Antibody variants against a Vibrio DUF2787 domain-containing protein

Target sequence: MIEKHYGDLTLNSKLHQQLEQTIARYSIPKDTTRIALNCRNTSYYKTKEGVAPVEIQLKRENSRSDWNLVFVANFTYQDQATDSLDVYLYFHLLNHWCYQPDAGAASLSHPITTKVFQAWMCAFHEHLTQHVFDDIQVTQVR

Starting Fv: VH: QITLKESGPTLVKPTQTLTLTCTFSGFSDPNPFVVDSWIRQPPGKALEWLALILFRNSDGNNPSLKSRLTVTKDTSKNQVVLTMTNMDPVDTATYYCARRDLYTEFEYWGQGTLVTVSS VL: DIQMTQSPSSLSTSVGDRVTITCRASQGNSESLAWYQQKPGKAPKLLIYEIDILESGVASRFSGSGSGTDFTFTISSLQPEDVATYFCQQFNYSSITFGQGTKLEIK

Predicted structure:
């Protein structure tokens, strides 16, 4: 199971259910304590347009513990000329902060940043539902 | 081989502006989760954080020094630059640049450069 | 604004002894607590991150533990090469805070 509550922040229930379903499709070794979920649209890397790639990292103490989201993030090319992806939006759920490119880092408890995160969750849920990501992978971090 | 190298003057007069450059080399793959920082250590004293660039933007300067510090990143040169105005003898220290990703902590450090502020 | 208070400030003990160093944070809600070793004239070396995770290539005699505001660094059996100054460090989204250090010597 995946933890829903991160201080005063609660994951959107539809996204939470969808994340549990997504993770359940993978065989995760019992001794794995940290995984990365990567959701990609492969055409984005060619055109540098459209839905940007997403990474979500989860950790647990042991095989019997619930997964906790560590962070959720997406990545963009800064412009058509750059060859490297940079973090665009970053939400660290466990340490309760976020990053936005024009505003920098801020507390995730601030009402404005909470609204940004809620909007991000709705958009990501919609993209998963519409099968926008053609490459979804779970990899072991630890 | 991954290296970070601090470069700039080693002797600065009081009131002058210090400019230090950190050059990164040997990183084989882009990693969007990097944080770069400047950290100093006066002789025989503790480490003191100066400033950081979190991802694309400078997100924090040490509050006690914030009016004196500017940190910029030049991705075309793989460099991060510290500018510190109005230097004083108490600013004499070894200045380090360091890089971390968000999965770990500052794994990579430069060798450090001693900057002496004296008349 | 988080402050890290480290104790003891210095410690002298024998090869083979168990060493314990503590850090206390003024606020406790971060998992970015790390421990560094620094030898004279050298840059700090990361030993432990995320409270209790050993950095690659670090000897298993080093360990970390703790939660909330109280964190502990342990050397299970002191070796001669462990003579150094040890620092804790916390990262939050707006700042980096180091402990004042513990100088470890062998008597």
């Amino acid at each position: 199971m995946i933890e829903k509550h991160y201080g005063d922040l609660t994951l959107n229930s539809k996204l939470h259910q969808q994340l549990e379903q997504t993770i359940a499709r993978y065989s995760i070794p019992k001794d794995t304590t940290r995984i990365a979920l990567n959701c990609r649209n492969t055409s984005y890397y060619k055109t540098k347009e459209g839905v940007a790639p997403v990474e979500i990292q989860l950790k647990r103490e042991n095989s019997r513990s619930d997964w906790n989201l560590v962070f959720v993030a997406n990545f963009t090319y800064q412009d058509q000329a750059t060859d490297s992806l940079d973090v665009y939006l970053y939400f660290h759920l466990l340490n309760h902060w976020c990053y936005q490119p024009d505003a920098g880092a801020a507390s995730l408890s601030h009402p404005i940043t909470t609204k940004v995160f809620q909007a991000w969750m709705c958009a990501f849920h919609e993209h998963l539902t519409q099968h926008v990501f053609d490459d979804i992978q779970v990899t072991q971090v630890r | 081989q991954i290296t970070l190298k601090e470069s700039g003057p080693t002797l600065v007069k009081p009131t002058q502006t210090l400019t230090l450059t950190c050059t990164f080399s040997g990183f084989s793959d882009p990693n969007p989760f990097v944080v770069d920082s400047w950290i100093r250590q006066p002789p025989g004293k503790a480490l003191e954080w100066l400033a950081l660039i979190l991802f694309r933007n400078s997100d924090g300067n040490n509050p006690s020094l914030k009016s004196r510090l500017t940190v910029t990143k030049d991705t075309s040169k793989n460099q991060v630059v510290l500018t510190m105005t109005n230097m004083d003898p108490v600013d004499t220290a070894t200045y380090y640049c360091a890089r971390r990703d968000l999965y770990t902590e500052f794994e990579y450090w430069g060798q450090g450069t001693l900057v002496t502020v004296s008349s | 604004d988080i402050q890290m208070t480290q104790s003891p400030s210095s410690l002298s003990t024998s090869v083979g002894d168990r060493v314990t160093i503590t850090c206390r944070a003024s606020q406790g809600n971060s998992e970015s607590l790390a421990w560094y070793q620094q030898k004279p004239g050298k840059a700090p070396k990361l030993l432990i991150y995320e409270i209790d995770i050993l950095e690659s290539g670090v000897a298993s005699r080093f360990s970390g533990s703790g939660s909330g505001t109280d964190f502990t660094f342990t050397i299970s059996s002191l070796q001669p090469e462990d003579v150094a100054t040890y620092f804790c460090q916390q990262f939050n989204y707006s700042s980096i805070t180091f402990g004042q250090g513990t100088k470890l010597e062998i008597k």

The site lay mostly on β-strands, with aromatic F71, F75, Y90, W97 and Y99 and basic R34, K59 and R142. Antibody residues are marked heavy or light and numbered sequentially along each chain; all others are the target's. Structures and binding outcomes alike were computed, with no experimental measurements behind them. Each candidate was made from and compared with the template, the best design so far.

1. Heavy R56→K + N57→D. The arginine had salt-bridged D86, hydrogen-bonded to T76 and Y99 and touched Q78, while the asparagine bonded to the P101 backbone. Modeling suggested that the pair loosened binding. No reliable pose emerged. Lysine may have lacked arginine's hydrogen-bonding reach, but neither substitution was tested alone.

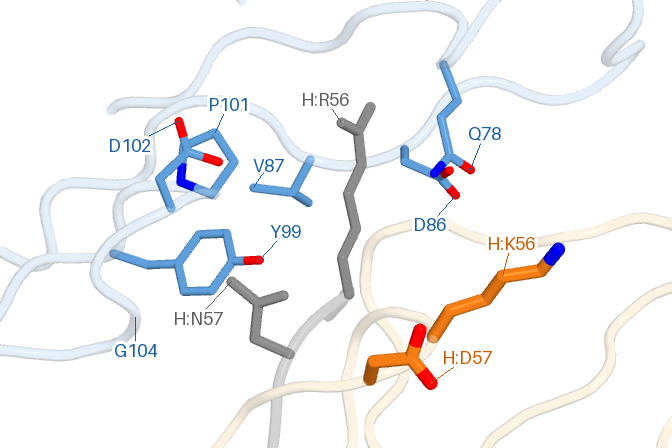
Heavy R56→K + N57→D overlaid on the template's pose near Q78, D86 and P101, with old side chains gray, new ones orange and target residues blue. In every panel, a dashed line is a polar contact in that particular model; a bond that most other predictions lack is treated as absent in the text.

2. Light Y93→F. The tyrosine had rested against W97, A105, A106 and S107. Against the template, the prediction came back worse. Only a hydroxyl was removed, but the candidate could not be placed with confidence, so the cause stayed unclear.

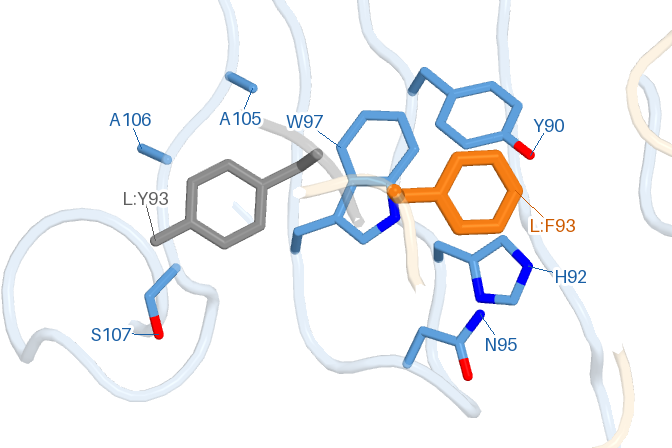
Light Y93→F beside W97, A105, A106 and S107.

3. Light E31→D + Y93→G. The glutamate had salt-bridged K59 and bonded through its backbone to N95, and the tyrosine lay against W97 and A105–S107. An antibody carrying both was expected to lose affinity. Its pose was uncertain. The shorter acid may have reached K59 poorly, though the two effects could not be separated.

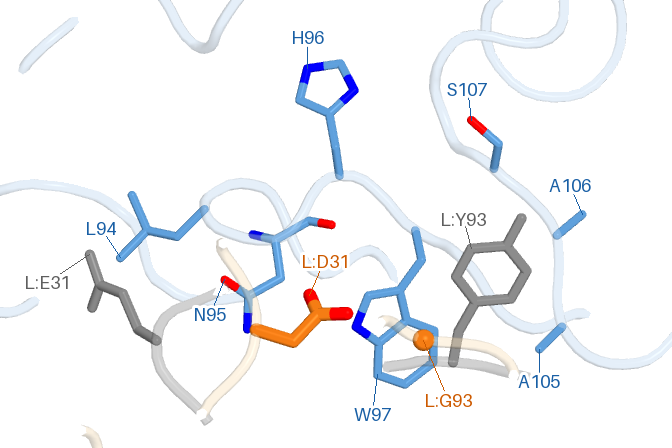
Light E31→D + Y93→G overlaid on the template's pose near N95, W97 and A105.

4. Heavy Y103→T. The tyrosine had hydrogen-bonded to E55 and leaned on Q57 and F71. In predicted binding, the advantage went to the template. There was no dependable pose, but threonine was plausibly too short to reach F71.

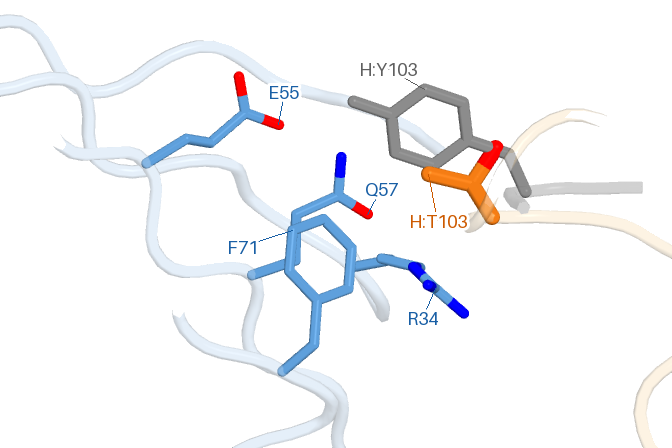
Heavy Y103→T with R34, E55, Q57 and F71.

5. Heavy Y103→E. This replaced the same tyrosine, next to E55, Q57 and F71. Binding was expected to be stronger, and the candidate became the template. Glutamate kept the F71 contact, salt-bridged R34 and hydrogen-bonded to Y90. Elsewhere, heavy L102 gained W97 and heavy R56 gained Y88, while light E31 lost its N95 bond. The new side chain probably offered enough length for F71 and a charge suited to R34.

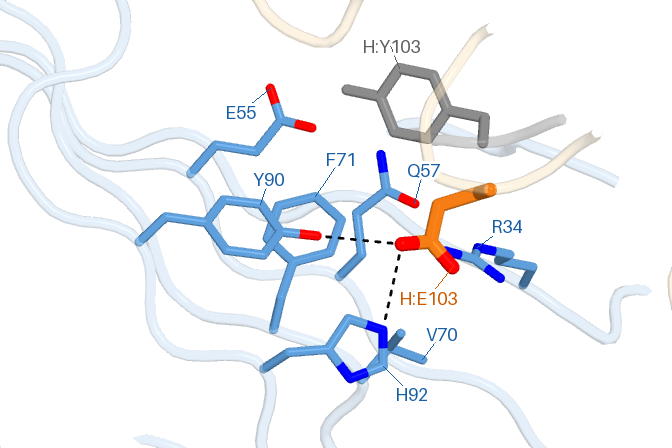
Heavy Y103→E with R34, F71 and Y90.

6. Heavy E105→G. This CDR-H3 glutamate had no persistent contact with the target. With glycine, predicted binding improved greatly, and the substitution was carried forward. Glycine made no steady contact either, but light E50 gained a salt bridge to K59. Removing a charge or freeing the loop may have helped the antibody settle; the contacts alone did not explain so large a gain.

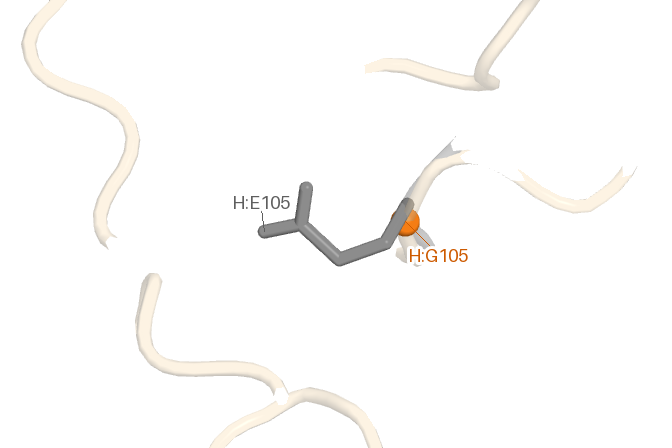
Heavy E105→G, with no target residue close enough to draw.

7. Heavy F33→H + L54→F + F55→M. Heavy F33 had touched E55, F71, F75, V87 and Y90, heavy L54 had met W97, and heavy F55 had nestled against V87, Y90, W97 and Y99. The modeled complex suggested looser binding. Histidine hydrogen-bonded to E55 but packed only against F75, the new phenylalanine reached W97 and Y99, and methionine kept just V87 and Y99. Thinner packing around Y90 was a likely cost.

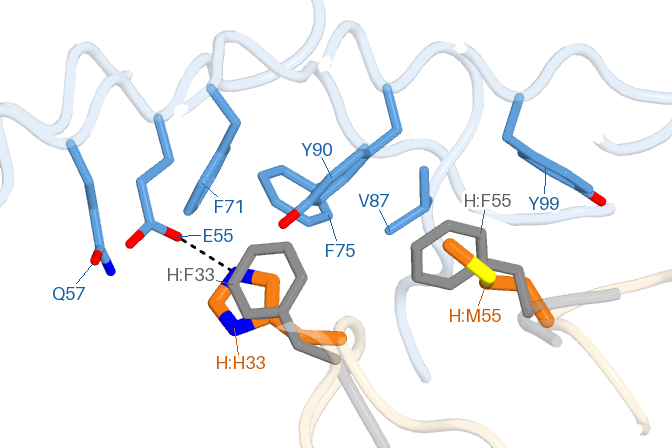
Heavy F33→H + F55→M among E55, F75, V87, Y90 and Y99.

8. Heavy F33→V + light I53→L + light Y93→W. The phenylalanine had spanned E55, F71, F75, V87 and Y90, and the isoleucine touched R142. The tyrosine lay on W97, A105 and A106 and bonded to the S107 backbone. The computed result was far worse than the template's. Valine retained only F75 and Y90, leucine scarcely reached R142, and tryptophan kept the packing without the hydrogen bond. These losses may have added up.

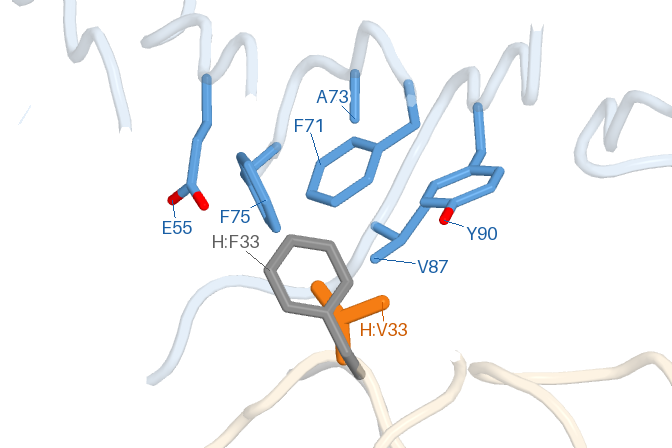
Heavy F33→V with F71, F75, V87 and Y90.

9. Heavy D59→P + light Y93→G. In this template the aspartate had no lasting contact, while the tyrosine still met W97 and A105–S107. With both in place, affinity was predicted to rise, and this became the template. Proline made no steady contact, and glycine only grazed W97 and A105. The heavy R56 backbone bonded to D86 instead of Y99, light E31 regained its N95 bond, and heavy L54 lost W97. The loops may have reseated. Since the same glycine appeared in candidate 3, its effect could not be read apart from its context.

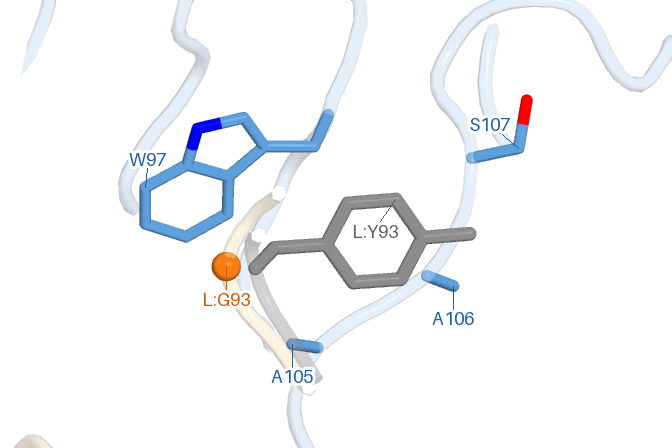
Light Y93→G beside W97, A105, A106 and S107.

10. Heavy F33→M + heavy E103→L + light S30→G. The phenylalanine had covered E55, F71, F75, V87 and Y90. The glutamate touched F71, salt-bridged R34 and bonded to Y90 and H92, and the serine brushed N95. Predicted binding favored the candidate, which became the template. Methionine held F71, F75 and Y90, leucine kept only F71, and glycine had no steady partner. Heavy P32 gained D86 and light F91 gained W97, while light E31 lost its N95 bond. Nonpolar fit apparently made up for the lost polar bonds, though no single substitution could be credited.

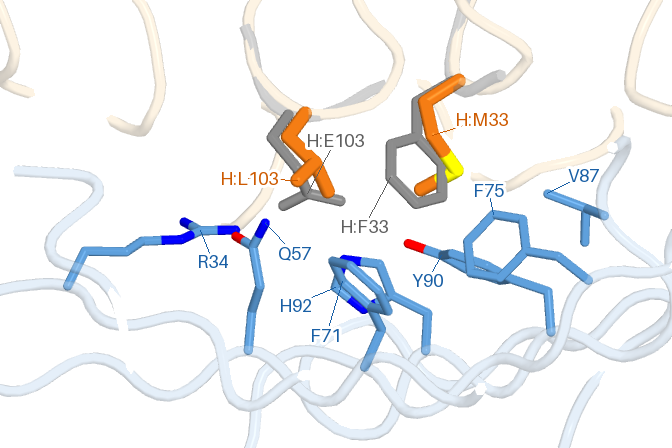
Heavy F33→M + E103→L with R34, F71, F75 and Y90.

11. Heavy P32→N + light E31→Y + light E50→D. The proline had sat against F75 and D86. Light E31 paired with K59 and touched L94 and N95, while light E50 bridged R34, K59 and R142. Binding was expected to be weaker than the template's. Asparagine kept the packing and bonded to the L85 backbone, but tyrosine made only a backbone bond to N95, and aspartate reached only K59. The lost salt bridges probably outweighed the new hydrogen bonds.

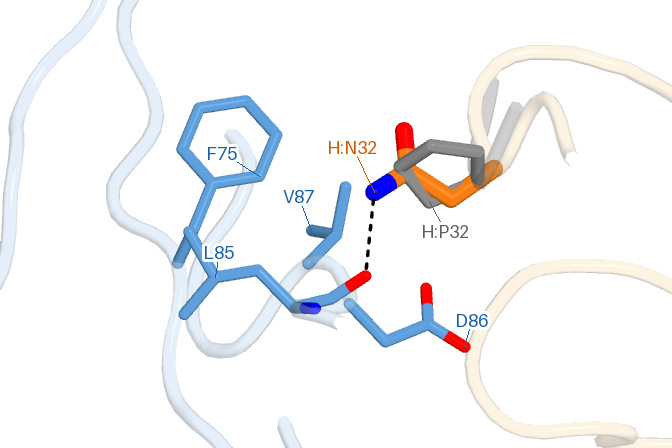
Heavy P32→N near F75, L85 and D86.

12. Heavy P32→H + F55→M. The proline had touched F75 and D86, and the phenylalanine V87, Y90, W97 and Y99. With these substitutions, modeled binding weakened sharply. Histidine kept only F75, and methionine lost W97. Heavy R56 gained a D86 salt bridge but gave up its hydrogen bonds to T76, D86 and V87, suggesting that CDR-H2 had shifted.

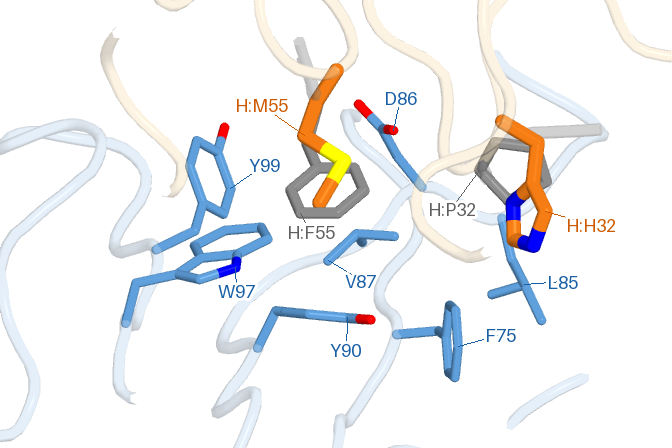
Heavy P32→H + F55→M with F75, D86, Y90 and W97.

13. Heavy F55→H + heavy L102→M + light N29→Y. The phenylalanine and leucine had both pressed on Y90 and W97, the former also on V87 and Y99, and the asparagine bonded to the L94 backbone. Modeling suggested much looser binding. No trustworthy pose was found. Polar histidine may have suited the aromatic patch poorly, but the other substitutions could also have contributed.

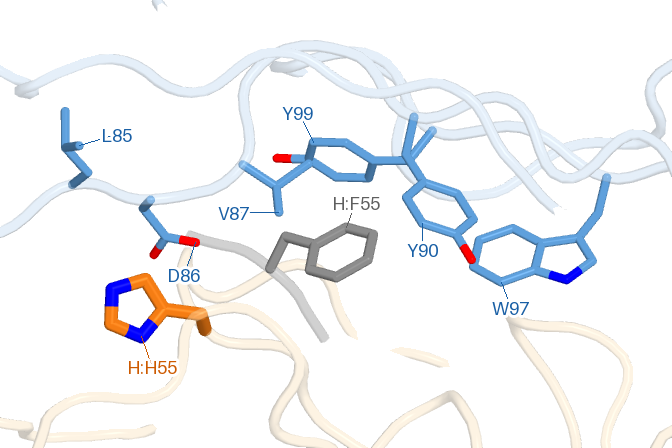
Heavy F55→H overlaid on the template's pose near V87, Y90, W97 and Y99.

14. Heavy F55→L. This changed only the ring contacting V87, Y90, W97 and Y99. The prediction was far worse than for the template. Leucine lost Y90 and W97, and heavy R56 again lost its bonds to T76, D86 and V87. Hydrophobicity alone seemed insufficient: the broad ring probably both covered the patch and positioned its neighbor.

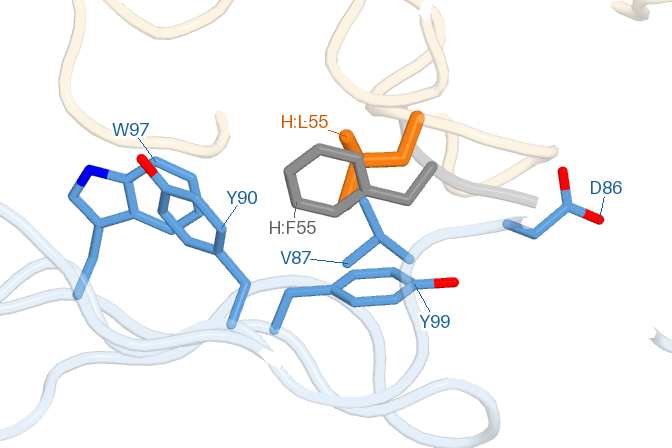
Heavy F55→L with V87, Y90, W97 and Y99.

The best design was candidate 10, predicted to bind far better than the start. It carried heavy F33→M + D59→P + Y103→L + E105→G and light S30→G + Y93→G.

Final Fv: VH: QITLKESGPTLVKPTQTLTLTCTFSGFSDPNPMVVDSWIRQPPGKALEWLALILFRNSPGNNPSLKSRLTVTKDTSKNQVVLTMTNMDPVDTATYYCARRDLLTGFEYWGQGTLVTVSS VL: DIQMTQSPSSLSTSVGDRVTITCRASQGNGESLAWYQQKPGKAPKLLIYEIDILESGVASRFSGSGSGTDFTFTISSLQPEDVATYFCQQFNGSSITFGQGTKLEIK

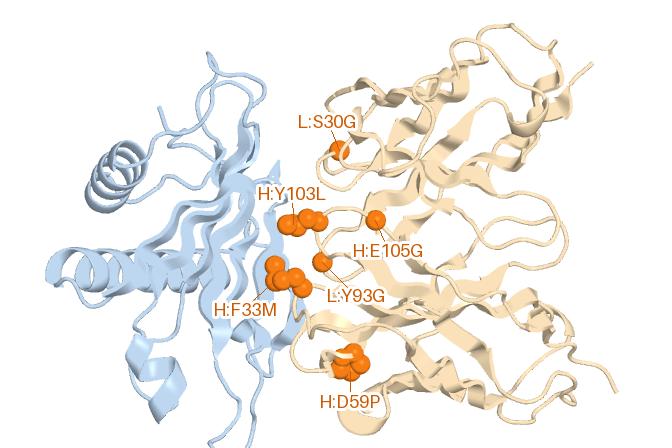
The final complex, with the target pale blue, the antibody pale orange and side chains differing from the start as orange spheres.

The predictions favored a nonpolar core: phenylalanine at heavy 55 against Y90 and W97, supported by heavy L102 and light F91, with methionine or phenylalanine at heavy 33 and leucine or glutamate at heavy 103 reaching F71. Around it, they favored heavy R56 hydrogen-bonding to T76, D86 and V87, and glutamates at light 31 and 50 facing the basic residues. Glycine at heavy 105 helped without steady target contact. The clearest thing to avoid was replacing heavy F55. Threonine at heavy 103 and phenylalanine at light 93 also lowered predicted binding, while small or polar residues at heavy 33 and shortened light-chain acids fared poorly but were tried only in combinations.